The binder covers a surface of short helices and connecting loops on an HTH araC/xylS-type domain-containing protein from Adhaeribacter arboris. It is an antibody Fv, numbered sequentially along each chain. All structures and outcomes here are computational predictions, with no experimental confirmation.

Target sequence: MRYHSGDQIREACRRLMITNGQMTMTDLAYHTNMPLRTLERQFTERVGVSPKLFARFKRFHQALALMNYPKPATWTDIALTCGYYDQAHFIKEFKTFSNQSPTTYCPSEFLLYNQMVLYRNFISF

Starting design: VH: EVQLQQSGPELVKPGASVKMSCKASGYNFTVYDMHWVKQKPGQGLEWIGYIFPYDGDTKYNEKFKGKATLTSDKSSSTAYMELSSLTSEDSAVYYCARDAIMDYWGQGTLVTVSA VL: DIVMTQSPATLSVTPGDRVSLSCRASQSIDDELHWYRQKSHESPRLLIKYASKLESGIPSRFSGSGSGSDFTLSINSVEPEDVGVYYCQNLYLPSPTFGSGTKLEIK

A model of the two together, with the target as the first chain:
């Protein structure tokens, strides 16, 4: 059973990666054929963070990528593309993960730290 | 405000096909499943399947494979269901519902199959 | 497929009564049980998710309990607006299934 449950957690992680975190927890549970409570418990045990927090990290990472394009999008465009409710929601989430506003963000100061945290906690799959 | 607006009633003949729509507004259409549910007059609810508009992934109740086809159009925030080879057993109200938990429902599309 | 059995089929009550609606699953579904109400000529509306979690905007007179295979929806004090058919739903594998419904009527 642990071996079988591990396959479903890998699938859950894969689906969150390819959707850039843009999937609800109830849909993710159903797509991976796991009860939500089981998904949350086993995902947290194996990955170290809840699937909801993992999805929020992936969404934030997508936002960072969009901010670094040579033709940067507006905050509204980034919010809509990454699945945030609106610009205000995006800015609030960005501050939560980076401790900076999107306007004052310094990529070199936080880029290595963010990559190390994300890759250590999530890429081990 | 989340809203799911379904297309109007359909009167069709046996053997024909019908395609109905579910237009979403008030949320990000691409990040939620769209589920479809059948309800025959005076009867209970029966799950048909879902589509995930982000990548077009679908899943069907085995009973409806070959009967129902689910598609979506991200640019118009609209999900579609096509029913083929209609019989009187397909006469029902068809609902779209958002997410696996089905927290928001459309108003339903009545399909009547009559000779 | 998991069969969802609801009882009673019809329940006739007086406003103010406390009522309980039963839903049984043919196998354990943990807490993957959800409750909907469908008023006449309307689409279903989610009331309770994951057996006991009240959906936002639903009056506090509604509550849910149970786990495994036996589940109950309770209404503390029935109001005339509560008339309708109540469905339980299993989101468990292989496909979501709905119970046959309990019709709630006012005498």
């Amino acid at each position: 059973m642990r071996y079988h449950s591990g396959d479903q957690i890998r699938e859950a992680c894969r689906r969150l990666m390819i959707t850039n975190g843009q999937m609800t927890m109830t849909d993710l549970a159903y797509h991976t054929n796991m009860p939500l409570r089981t998904l949350e418990r086993q995902f947290t045990e194996r990955v170290g963070v809840s699937p909801k927090l993992f999805a929020r990290f992936k969404r934030f990472h997508q936002a960072l990528a969009l901010m670094n394009y040579p033709k940067p999008a507006t905050w509204t465009d980034i919010a809509l593309t990454c699945g945030y409710y609106d610009q205000a929601h995006f800015i609030k989430e960005f501050k939560t993960f980076s401790n900076q506003s999107p306007t004052t963000y310094c990529p070199s100061e936080f880029l290595l730290y963010n990559q190390m945290v994300l890759y250590r906690n999530f890429i081990s799959f | 405000e989340v809203q799911l607006q379904q297309s109007g009633p359909e009167l069709v003949k046996p053997g024909a096909s019908v395609k109905m729509s579910c237009k979403a507004s008030g949320y990000n259409f691409t990040v939620y499943d769209m589920h479809w549910v059948k309800q025959k007059p005076g009867q209970g609810l029966e799950w048909i399947g879902y589509i995930f508009p982000y990548d077009g992934d679908t899943k069907y109740n085995e009973k409806f494979k070959g009967k129902a086809t689910l598609t979506s159009d991200k640019s118009s925030s609209t999900a579609y269901m096509e029913l083929s080879s209609l019989t009187s057993e397909d006469s029902a109200v068809y609902y779209c519902a958002r997410d696996a938990i089905m927290d928001y429902w459309g108003q339903g599309t009545l399909v009547t199959v009559s000779a | 497929d998991i069969v969802m059995t609801q009882s009673p089929a019809t329940l006739s009550v007086t406003p103010g009564d406390r009522v309980s609606l039963s839903c049984r699953a043919s196998q354990s579904i943990d807490d993957e049980l959800h409750w909907y109400r469908q008023k006449s000529h309307e689409s279903p509306r989610l009331l309770i998710k994951y057996a006991s979690k009240l959906e936002s905007g639903i009056p506090s007179r509604f509550s849910g309990s149970g786990s495994g295979s036996d589940f109950t929806l309770s209404i503390n004090s029935v109001e005339p607006e509560d008339v309708g058919v109540y469905y339980c739903q299993n989101l468990y594998l292989p496909s979501p299934t709905f119970g046959s419904g309990t019709k709630l009527e006012i005498k």

Binder residues are marked VH or VL, and unmarked residues belong to the target. At the start, the heavy chain spans Arg15 to His31, with VH Asp33 and VH Asp99 both near the acidic Asp27. The light chain covers Asn33 to Arg37, and both chains touch Tyr30.

## Round 1: VH D33K

Against the target, the VH D33K variant is predicted to perform on par with the starting design. VH Asp33, in CDR-H1, hydrogen bonds to His31 and, through its backbone, to Asp27. Lysine keeps the backbone bond and removes the like-charge pairing, but forms no salt bridge. His31 loses contact with this position and its packing against VH Tyr50 and VH Phe52, while VH Asn28 reaches Leu80, Gly83 and Tyr84. Gains and losses may cancel, and the substitution is not kept.

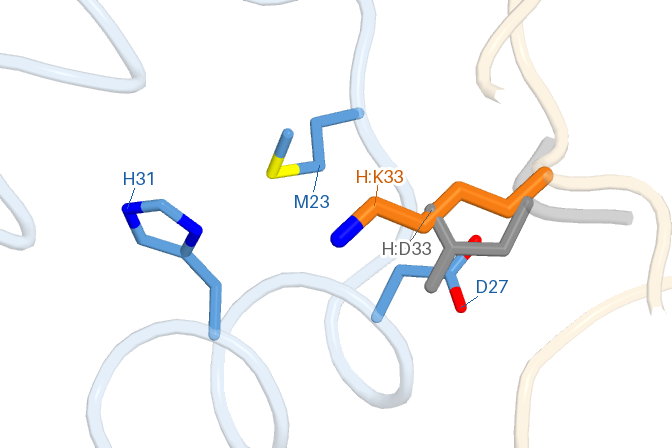
VH D33K is shown with target Met23, Asp27 and His31, with the old side chain gray, the new one orange and target residues blue. These views use one predicted model apiece and draw its polar contacts as dashes; the text goes by what most predictions agree on, which may be fewer bonds.

## Round 2: VH Y50L + VH Y54T

This CDR-H2 pair is a predicted downgrade to binding. VH Tyr50 lies against Tyr30 and His31 and hydrogen bonds to the latter, whereas leucine retains only Tyr30. VH Tyr54 bonds to the Thr19 backbone and touches Thr19 and Gln22, whereas threonine touches only Ile18. A salt bridge forms between VH Asp55 and Arg14, but the one between VL Asp30 and Arg37 disappears. The smaller side chains probably cover this surface less well, though their separate costs are unknown.

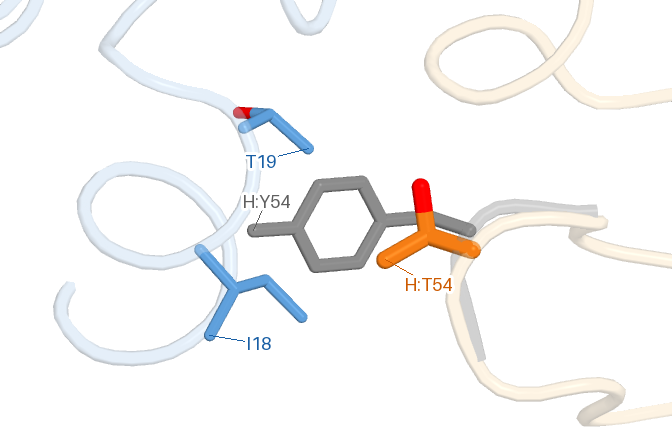
VH Y54T is shown with target Ile18 and Thr19, with the old binder laid onto the new pose.

## Round 3: VH D99H

The VH D99H variant is expected to bind more weakly than the starting design. VH Asp99, in CDR-H3, hydrogen bonds to Thr24 despite lying near Asp27. With histidine, the binder cannot be placed reliably. The bond to Thr24, or the compact shape of aspartate, may matter more than relief from charge repulsion.

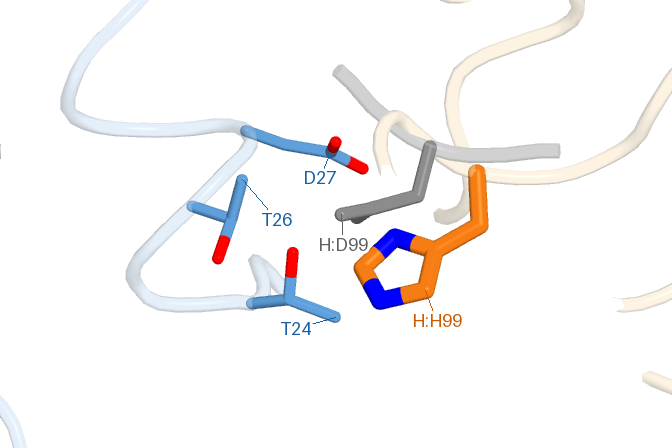
VH D99H is shown with target Thr24, Thr26 and Asp27.

## Round 4: VH Y54H + VL Y50F

This variant is predicted to perform about as well as the starting design. VH His54 moves the hydrogen bond from the backbone of Thr19 to that of Ile18 and rests against both residues, giving up Gln22. In CDR-L2, VL Phe50 keeps the tyrosine's contact with Leu36 and adds Thr26. The salt bridge from VL Asp30 to Arg37 is lost. Both positions keep a ring, which may explain the tolerance, and the starting design stands.

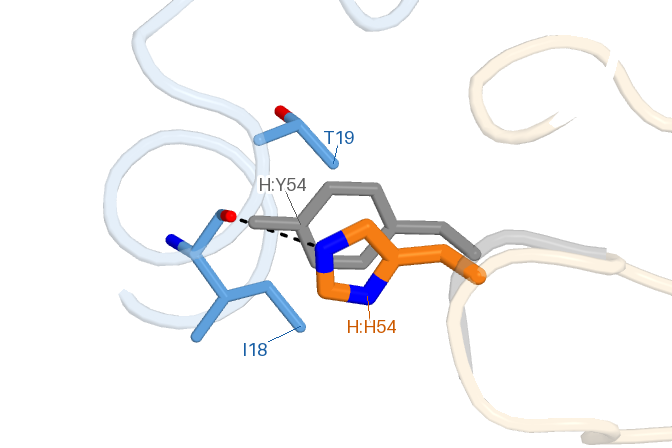
VH Y54H is shown with target Ile18 and Thr19, with the old binder laid onto the new pose.

## Round 5: VH D33K + VL Y50S

The combination amounts to a large downgrade in predicted binding. It yields no trustworthy complex from which to read new contacts. Because VH D33K alone is roughly neutral, suspicion falls on VL Y50S, alone or together with the lysine. Serine is probably too small and polar to cover Leu36 as tyrosine and phenylalanine do.

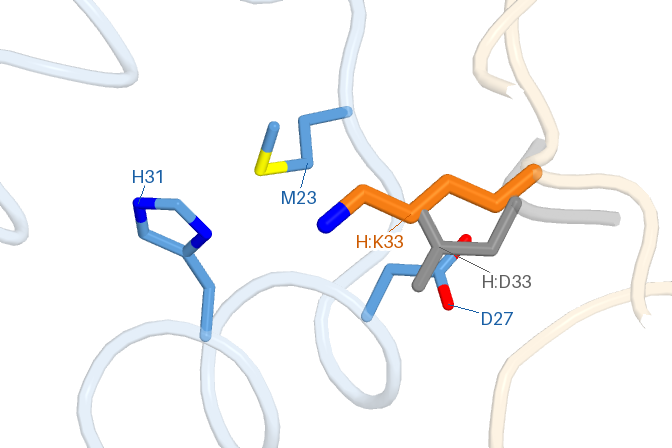
VH D33K is shown with target Met23, Asp27 and His31.

## Round 6: VH D33S + VH A100T

This variant is expected to bind more strongly than the starting design. VH Ser33 gives up His31 but replaces a negative charge beside Asp27 with a hydroxyl that hydrogen bonds to it. In CDR-H3, VH Thr100 keeps the alanine's contacts with Thr26 and Tyr30 and its backbone bond to Asp27, then adds a side-chain bond to Asp27. Nearby, VH Ile101 gains contact with Thr26.

Small, neutral hydrogen-bond donors plausibly suit this carboxylate, although neither substitution is tested alone. Both are carried forward in the best design so far.

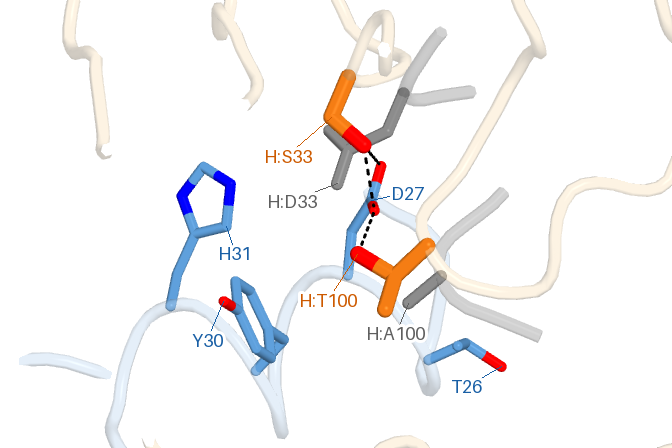
VH D33S + VH A100T is shown with target Thr26, Asp27, Tyr30 and His31.

## Round 7: VH Y50F + VL D31E

The pair is predicted to perform on par with the best design so far. VH Tyr50 no longer hydrogen bonds to His31 in that design, and phenylalanine reproduces its packing against Tyr30 and His31. In CDR-L1, VL Glu31 preserves the aspartate's salt bridge with Arg37. Contacts around Thr19 and Gln22 rearrange with little apparent net effect, and neither substitution is kept.

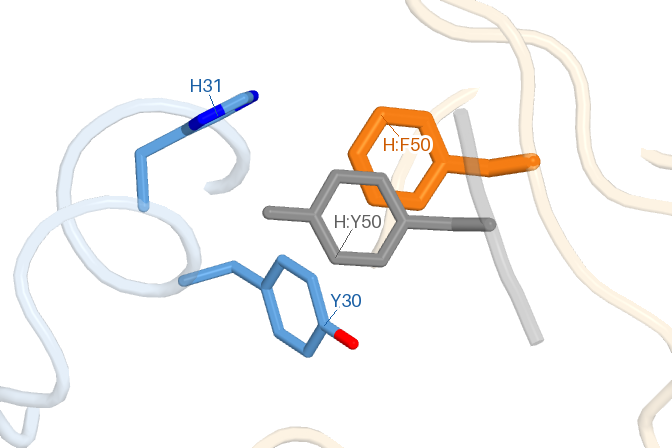
VH Y50F is shown with target Tyr30 and His31.

## Round 8: VL D31E

On its own, VL D31E is a neutral substitution for predicted binding. The salt bridge with Arg37 persists and other contacts are unchanged, suggesting that the flexible arginine accepts either length of acidic side chain. Together with the previous round, this implies that VH Y50F is also close to neutral. VL Asp31 stays.

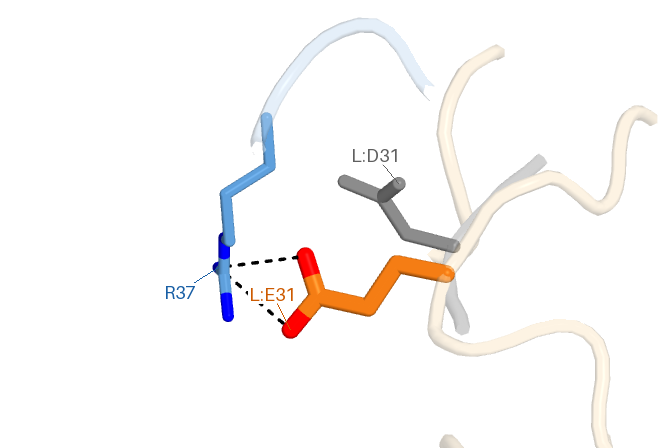
VL D31E is shown with target Arg37.

## Round 9: VH T100R + VL P94D

This variant is expected to bind far more weakly than the best design so far. VH Thr100 fits against Thr26, Asp27 and Tyr30, while VL Pro94, in CDR-L3, makes a backbone hydrogen bond to Tyr30. The variant has no dependable binding orientation. Arginine could in principle pair with Asp27, but may be too large for a place that accepts alanine and threonine. Losing the proline may also loosen CDR-L3, and the two effects cannot be separated.

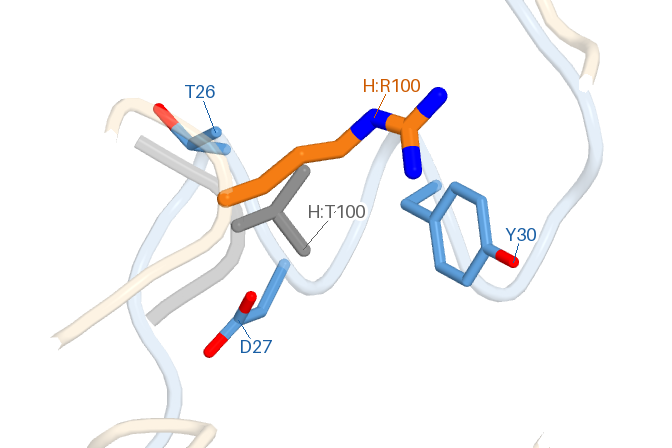
VH T100R is shown with target Thr26, Asp27 and Tyr30.

## Round 10: VH Y32H + VH S33A

Against the target, this CDR-H1 variant is predicted to outperform the best design so far. VH Tyr32 rests on Thr24, whereas histidine only grazes Thr24 and Asp27. VH Ala33 loses the serine's side-chain bond to Asp27 but keeps the backbone bond. Elsewhere, VH Asp55 gains a salt bridge with Arg15 and VH Thr100 settles against Asp27, while VH Tyr50 and VH Phe52 leave His31.

The local contacts do not explain the gain, which may come from a small shift of the whole interface. The serine hydroxyl appears dispensable, and both substitutions are carried forward.

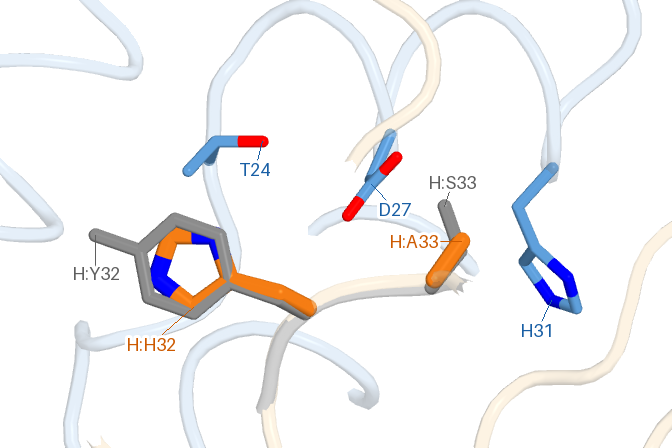
VH Y32H + VH S33A is shown with target Thr24, Asp27 and His31.

## Round 11: VL S95P

VL S95P is an upgrade to predicted binding. Serine and proline alike make only marginal contact with Tyr30, so the effect is probably indirect. A proline between VL Pro94 and VL Pro96 may hold CDR-L3 in a favorable shape. VL Leu91 now meets Tyr30, VH Lys59 hydrogen bonds to Asn33, and VL Asp30 replaces VL Asp31 in packing against Arg37. VH Ile101 loses Thr26. The proline joins the best design so far.

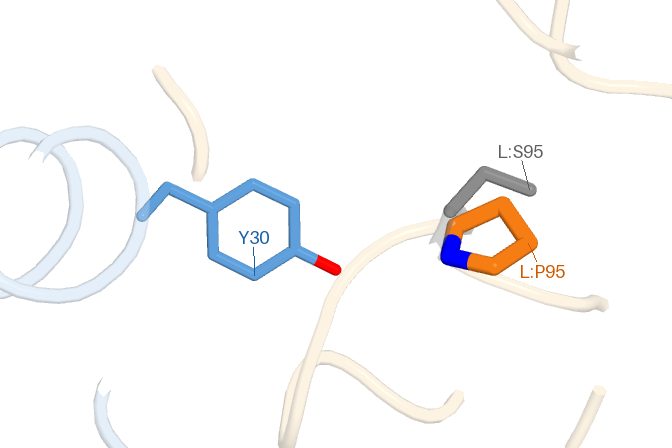
VL S95P is shown with target Tyr30.

## Round 12: VH A33K + VH Y50I

This variant is expected to show much weaker binding than the best design so far. VH Ala33 bonds to Asp27 through its backbone and VH Tyr50 lies against Tyr30, but after substitution the complex is too uncertain to assign contacts. Lysine is tolerated in the starting design, so the loss of the aromatic ring is a plausible cause, consistent with the leucine and phenylalanine variants. Lysine may also fit this adjusted interface less well.

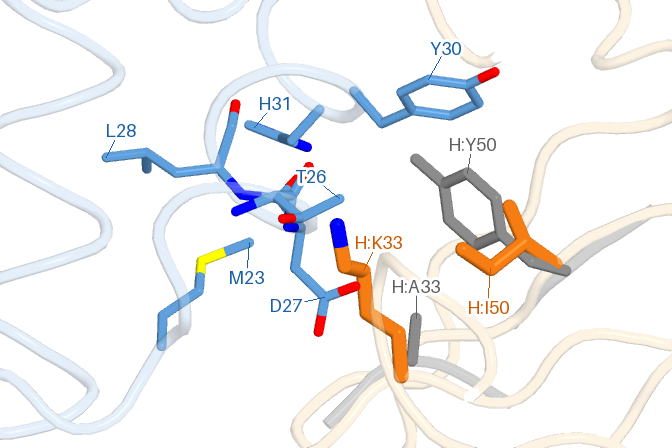
VH A33K + VH Y50I is shown with target Met23, Thr26, Asp27, Leu28, Tyr30 and His31, with the variant laid onto the earlier design's pose.

## Round 13: VL N90M

The VL N90M variant is predicted to match the best design so far. VL Asn90, in CDR-L3, only brushes Tyr30, and methionine makes no consistent target contact. VL Leu91 and VL Leu93 lose interactions around Tyr30 and Asn33, while VH Trp47 meets Tyr30 and VH Lys59 bonds to the backbones of Tyr30 and His31. The exchange between chains appears to balance, and the asparagine stays.

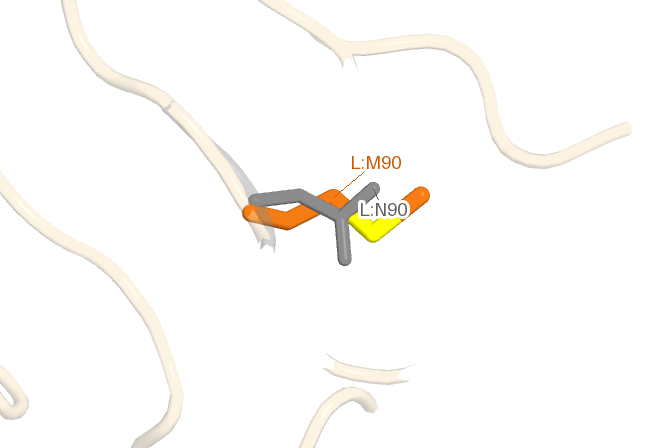
VL N90M is shown, with no target residue close enough to be drawn.

## Round 14: VH V31T + VH K59I

This pair is a severe downgrade to predicted binding. VH Val31, in CDR-H1, touches Thr19 and Gln22, whereas the more polar threonine keeps only Gln22. VH Lys59, in CDR-H2, lies against His31 and hydrogen bonds to Asn33. Isoleucine cannot make that bond and contacts Arg2 instead, and VL Leu93 also loses Asn33. Release of this edge of the site may account for much of the drop, but neither substitution is isolated, and both are discarded.

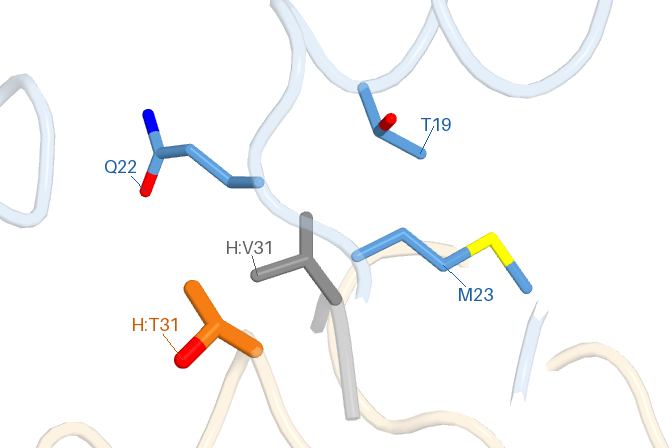
VH V31T is shown with target Thr19, Gln22 and Met23.

## Final design and target preferences

The best design overall comes from round 11 and carries VH Y32H + VH D33A + VH A100T + VL S95P. Its modelled interface is confident, and its predicted binding is far better than that of the starting design.

Final design: VH: EVQLQQSGPELVKPGASVKMSCKASGYNFTVHAMHWVKQKPGQGLEWIGYIFPYDGDTKYNEKFKGKATLTSDKSSSTAYMELSSLTSEDSAVYYCARDTIMDYWGQGTLVTVSA VL: DIVMTQSPATLSVTPGDRVSLSCRASQSIDDELHWYRQKSHESPRLLIKYASKLESGIPSRFSGSGSGSDFTLSINSVEPEDVGVYYCQNLYLPPPTFGSGTKLEIK

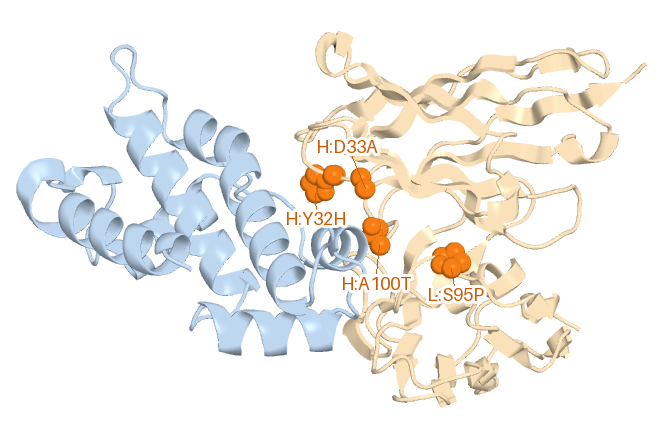
The final complex is shown with the target pale blue, the binder pale orange and the side chains that differ from the start as orange spheres.

Around Asp27, the predictions favor small, neutral residues: alanine or serine at VH 33 and threonine at VH 100, both bonding through the backbone. They favor histidine at VH 32, tested only alongside that alanine, and aspartate at VH 99 for Thr24. Tyr30 is best served by an aromatic ring at VH 50 and a proline-rich CDR-L3.

At the edges, the favored designs keep rings at VL 50 for Leu36 and VH 54 for Ile18 and Thr19, with valine at VH 31 and lysine at VH 59. Acidic residues at VH 55 and VL 31 pair with Arg15 and Arg37.

The predictions argue against histidine at VH 99 and show no benefit from long basic side chains aimed at Asp27. On the evidence of paired substitutions only, they also discourage replacing the rings with non-aromatic residues, removing VL Pro94, or giving up the reach of VH Lys59 to Asn33.